# Editing a nanobody against a Shewanella cyclophilin-like protein

A tryptophan on a loop, next to a proline, is the landmark of this binding site. The target is a cyclophilin-like domain-containing protein from Shewanella, possibly just one domain of it, and the binder is a nanobody. All structures here are computer models, and all outcomes are predicted from them rather than measured.

Target sequence: MNIIVTANGKAYRFTLLDNPTAKDFYASLPLKLTLKDYANTEKIAMLEQKLTKAQAPKGTSAKRGDITYYAPWGNLALFYRDYGYADGLIPLGTLNQEMSKAMSEEFVELLSGDDLDVVFDKQP

Starting nanobody: QLQLVESGGGLVQAGGSLRLSCTASGSAGSEGWFRQGPGKEREFVAVIDLEDGDTYYVDSVKGRFTISRDNAKNTLYLQMNSLKSEDTAVYYCAAQVWGPGSKEYWGKGTRVTVSS

Numbering runs sequentially along each chain and follows no antibody scheme. At the start, binder residues S30, F34, V47, A94, Q96 and E104 surround target W73. The binder's acidic D49, E51, D52 and D54 face target K50 and K53, while its CDR3 loop runs along target M46 to K50. Each variant is made from, and compared with, the best design so far, called the reference.

Variant 1. S30R/E104D comes out far behind the starting design in the prediction. In the reference, binder S30 hydrogen-bonds to the backbone of target P72, and binder E104 to target W73. Arginine adds bulk and aspartate shortens the reach, but the variant has no reliable pose to show whether either matters.

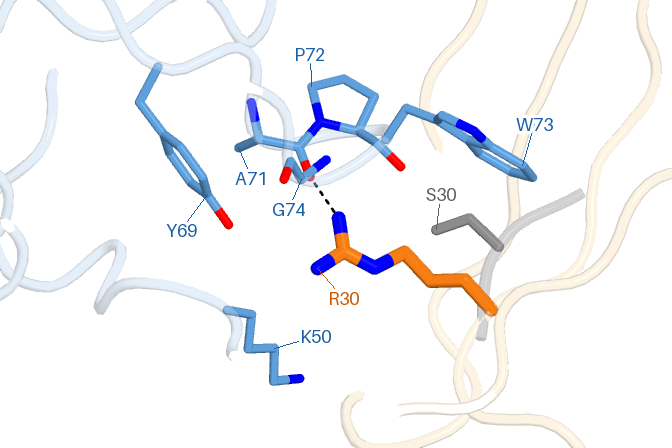
S30R near target A71, P72 and W73, with the old side chain gray, the new one orange and target residues blue. In every panel, a dashed line is a polar contact in that particular model; the description keeps to bonds found in a majority of the models.

Variant 2. V47T/D54R/G101M is a much poorer predicted binder, and its placement is uncertain. Binder V47 had rested against target P72 and W73, D54 had paired with target K53, and the G101 backbone had bonded to target E48. Putting arginine opposite a lysine plausibly turns attraction into repulsion, though the other edits may contribute.

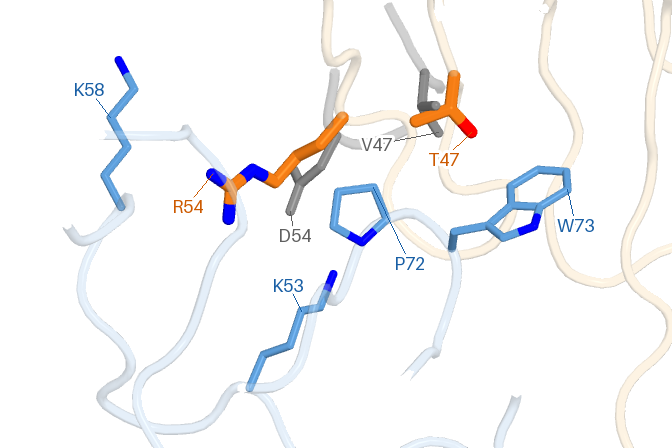
V47T/D54R with target K53, P72 and W73.

Variant 3. With D52Y/S102D/E104G, the modelled interaction gets much weaker. No dependable pose emerges, so the old contacts are the only guide. Tyrosine cannot keep binder D52's salt bridge to target K53, and glycine removes the side chain that bonded to target W73. Binder D102 would also bring a negative charge beside target E48.

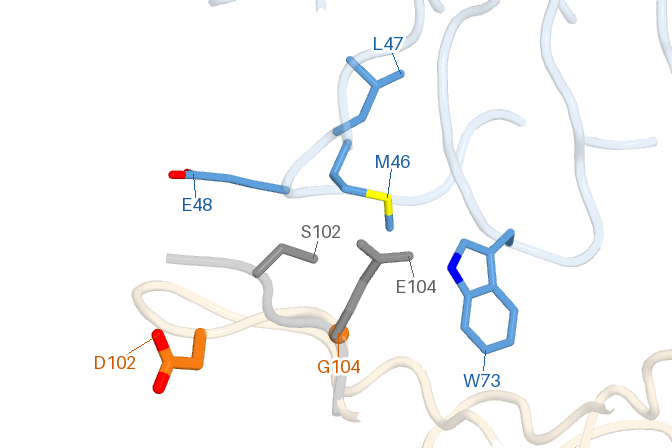
S102D/E104G laid onto the reference pose, beside target M46, E48 and W73.

Variant 4. S30I/G32P/A95F falls far behind in the prediction, without settling on the target. Isoleucine lacks the hydroxyl that binder S30 offered the backbone of target P72. Binder G32 and A95 only graze target W73, so proline and phenylalanine may instead distort the nanobody around it.

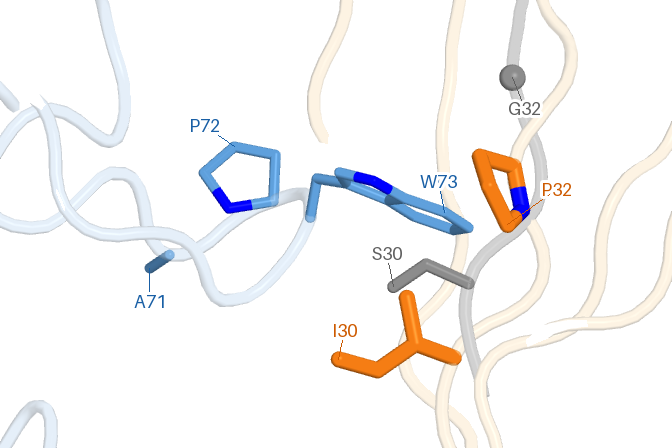
S30I/G32P beside target A71, P72 and W73.

Variant 5. G32S/Y56K/E104F makes a far poorer predicted binder, with contacts too uncertain to read. Binder Y56 had hydrogen-bonded to target K53 and lain against P72, D87 and G88. Lysine would swap that ring for a positive charge near target K53, while phenylalanine cannot make binder E104's hydrogen bond to target W73.

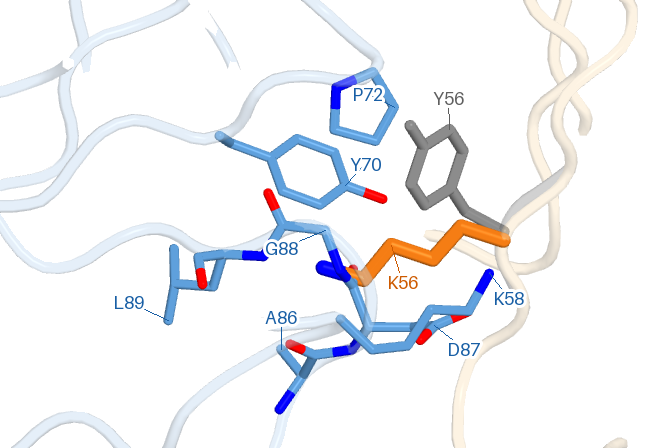
Y56K laid onto the reference pose, among target Y70, P72, D87 and G88.

Variant 6. S30R/E51D/Q96K comes out ahead in the prediction and becomes the reference. Binder R30 hydrogen-bonds to the backbone of target A71 as well as P72. Binder K96 keeps glutamine's packing on target M46 and W73 and adds bonds to the backbone of L47, W73 and G74. Binder D51 preserves the salt bridge to target K50, although D49 loses its own. Long, positive side chains suit backbone carbonyl oxygens, which may explain the gain. Evidently, S30R from variant 1 can be accommodated with different partners.

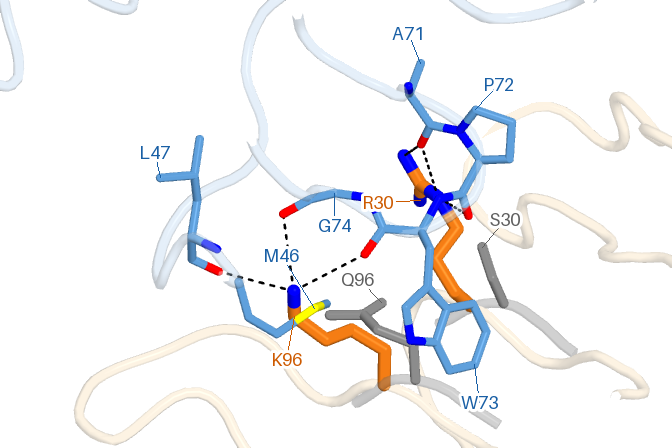
S30R/Q96K with target L47, A71, P72, W73 and G74.

Variant 7. W98F/S102A/E104D weakens the modelled interaction. The smaller binder F98 still meets target K50 and G74 but no longer Q49, while D104 keeps the bond to target W73. Alanine gives up binder S102's bond to the backbone of target L47, and binder K96 loses its bonds to target L47 and G74. This thinner network is a possible cause.

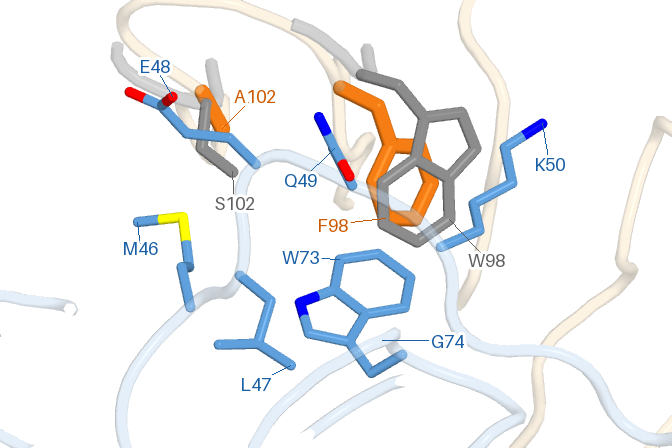
W98F/S102A alongside target L47, E48, Q49, K50 and G74.

Variant 8. The prediction puts D49G/D54T/G99P far behind, with no trustworthy pose. Binder D49 and D54 had formed salt bridges with target K53, which neutral replacements cannot do. Binder G99 had bonded backbone to backbone with target E48, an arrangement that proline, rigid and lacking an amide hydrogen, could disrupt.

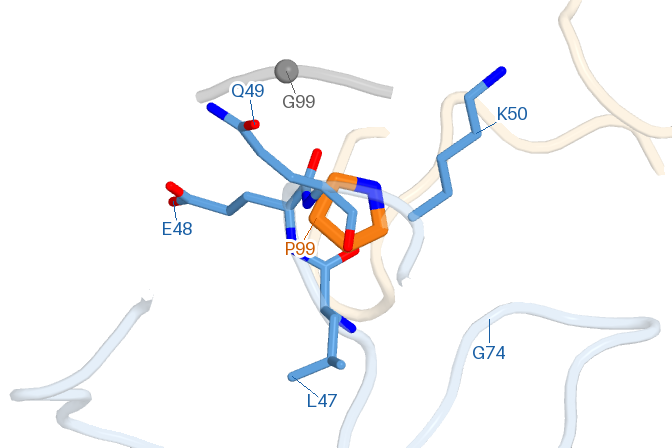
G99P laid onto the reference pose, near target E48, Q49 and K50.

Variant 9. G29S/E31L is a better predicted binder, and both edits are carried forward. Neither new residue touches the target consistently, and binder E31 had only brushed target W73. Elsewhere, binder S102 gains a bond to the backbone of target M46 and stops packing against E48. The contacts do not clearly explain the improvement.

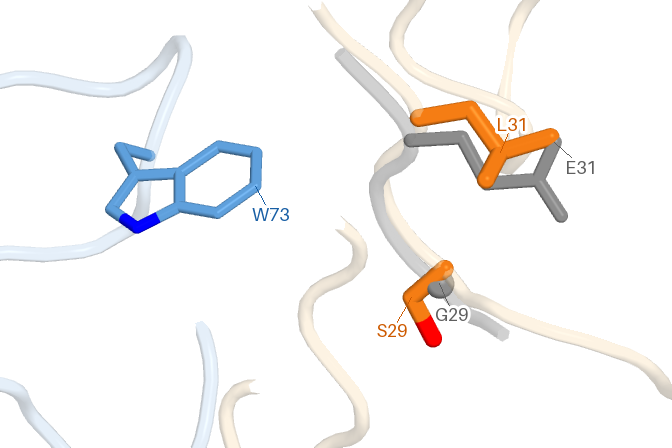
G29S/E31L shown with target W73.

Variant 10. G32I/S102N/E104T leaves the modelled interaction much weaker and the pose unresolved. In the reference, binder S102 and E104 both touch target M46, and E104 bonds to target W73. Threonine may be too short to keep that bond, and isoleucine may not fit where glycine sat.

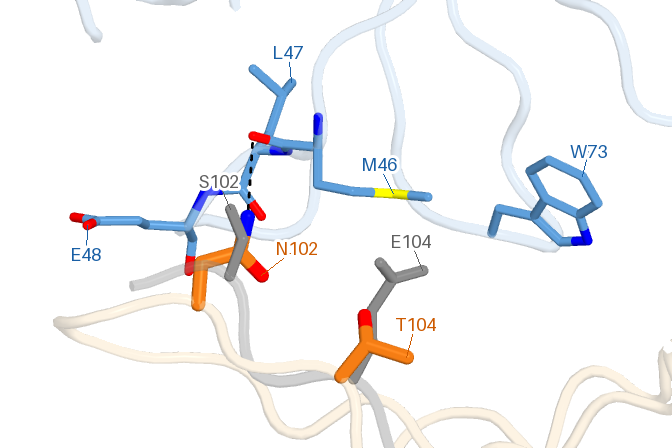
S102N/E104T near target M46, L47, E48 and W73.

Variant 11. R30L/Y56H/A95M comes out behind in the prediction. Binder L30 still touches target W73 but lacks arginine's bonds to the A71 and P72 backbone. Binder H56 trades the bond to target K53 for bonds to Y70 and the D87 backbone, while M95, like alanine, hardly reaches target W73. The new contacts apparently do not make up for those lost.

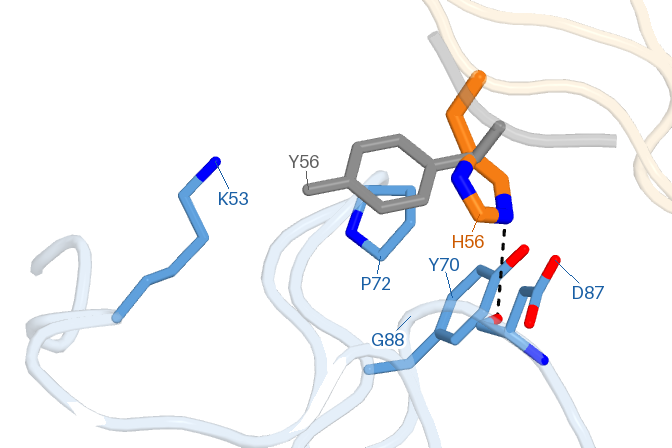
Y56H among target K53, Y70, P72 and D87.

Variant 12. With W98F/P100K/E104D, the modelled interaction gets stronger, making this the new reference. Binder F98 keeps target K50 and G74 but releases E48 and Q49. Binder D104 retains the bond to target W73 and packs there instead of on M46, while K100 only skims target E48 and Q49. Variant 7 shared W98F/E104D, so the difference may lie in keeping S102, adding a positive charge near target E48, or the intervening G29S/E31L. The contacts do not settle which.

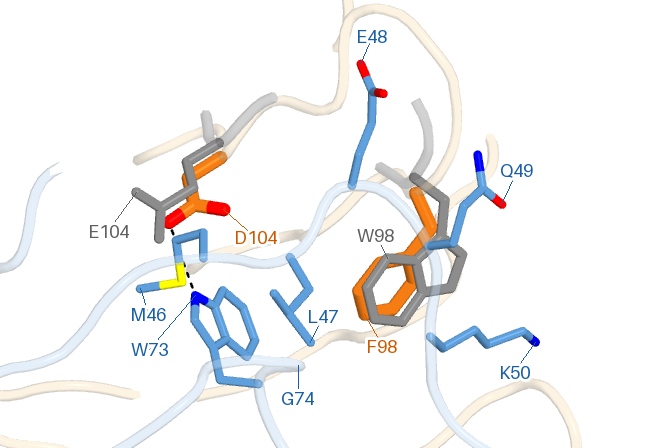
W98F/E104D with target M46, K50, W73 and G74.

Variant 13. R30N/D52P/D54L is a far poorer predicted binder and cannot be placed reliably. Binder D52 and D54 lose the charges that paired with target K53. Asparagine is also probably too short to reproduce binder R30's bonds to the target backbone.

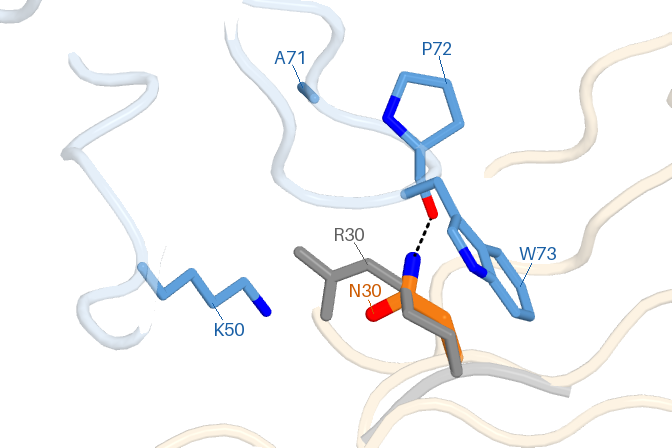
R30N beside target K50, A71, P72 and W73.

Variant 14. V47P/F98I lands far behind in the prediction. Binder P47 still touches target P72 and W73, but I98 loses the ring's packing against target K50 and G74. The neighbouring backbone bond between binder G99 and target E48 also goes, suggesting that a ring at 98 helps seat the loop. Proline may separately strain the framework.

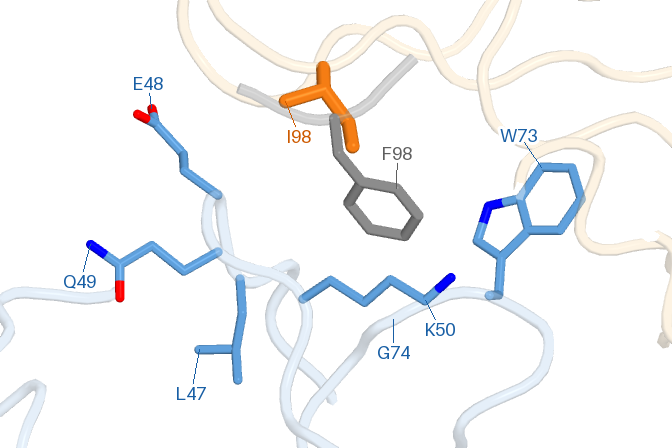
F98I near target E48, K50 and G74.

Variant 15. V47L/Y56L/G99N greatly weakens the modelled interaction, leaving no credible pose. Leucine at binder position 56 cannot make tyrosine's hydrogen bond to target K53. The larger residues at 47 and 99 might crowd the former contacts with target P72, W73 and E48.

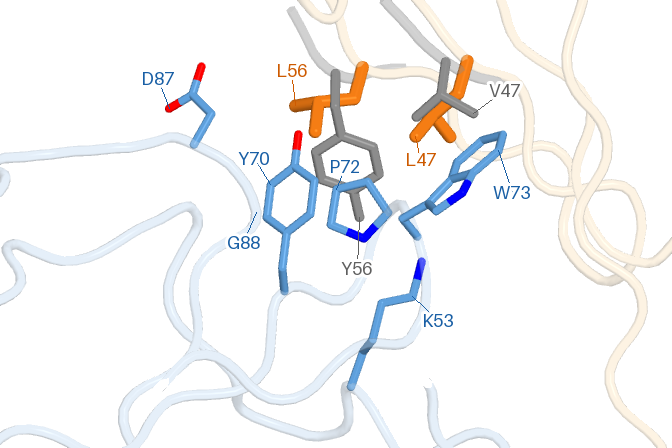
V47L/Y56L with target K53, P72, W73 and D87.

Variant 16. K96D/F98T/G99H yields a much poorer predicted binder whose position is unclear. Binder K96 had lain against target W73, and F98 against target K50 and G74. The shorter replacements probably cover less of that surface, and histidine may disturb binder G99's backbone bond to target E48.

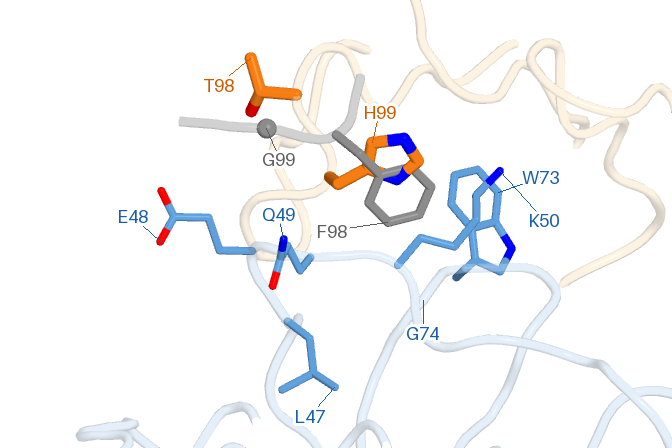
F98T/G99H alongside target E48, K50, W73 and G74.

Variant 17. R30I/V47F/F98L comes out far behind in the prediction. Binder I30 and F47 both touch target P72 and W73, but arginine's backbone bonds are gone. Binder L98 meets target E48 and K50 and leaves G74. The bonds from binder G101 to target E48 and from binder D104 to target W73 also disappear, suggesting that hydrophobic contact alone is not enough here.

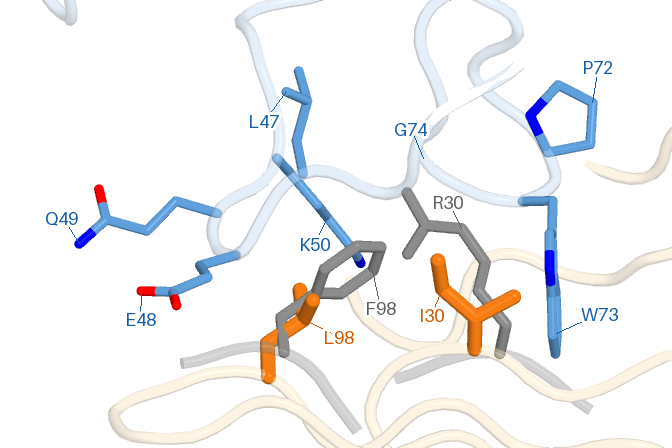
R30I/F98L with target E48, K50, P72, W73 and G74.

The best design is variant 12, a far better predicted binder than the start, with a confidently modelled interface. It carries G29S/S30R/E31L/E51D/Q96K/W98F/P100K/E104D.

Final sequence: QLQLVESGGGLVQAGGSLRLSCTASGSASRLGWFRQGPGKEREFVAVIDLDDGDTYYVDSVKGRFTISRDNAKNTLYLQMNSLKSEDTAVYYCAAKVFGKGSKDYWGKGTRVTVSS

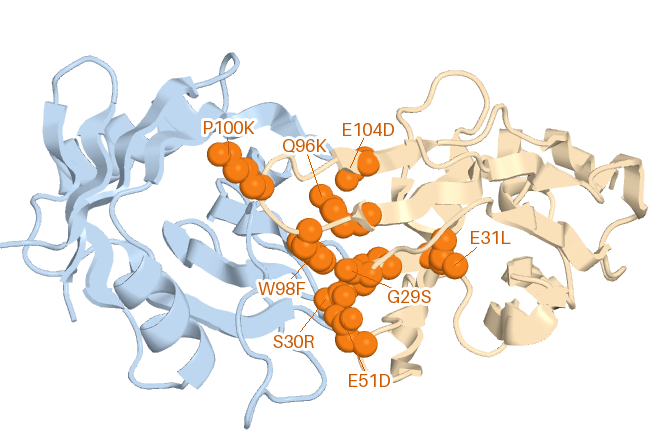
The whole final complex, with the target pale blue, the binder pale orange and side chains that differ from the start as orange spheres.

The predictions favor a binder that encloses target W73 with both packing and hydrogen bonds. Binder F34, V47, A94 and the long side chain of K96 supply packing. Arginine at 30 reaches the backbone of target A71 and P72, and an acid at 104, either glutamate or aspartate, bonds to W73.

Around that centre, they favor binder acids at 49, 51, 52 and 54 facing target K50 and K53, tyrosine at 56, and K62 opposite target D87. In CDR3, they favor an aromatic ring at 98 against target K50 and G74, with glycines at 99 and 101 and serine at 102 beside target E48.

They disfavor removing the acids around target K53, replacing binder V47 or Y56, enlarging binder G32 or G99, and putting aliphatic residues at 30 or 98. Because every variant combines edits, each of these preferences is an inference about the position rather than an isolated effect.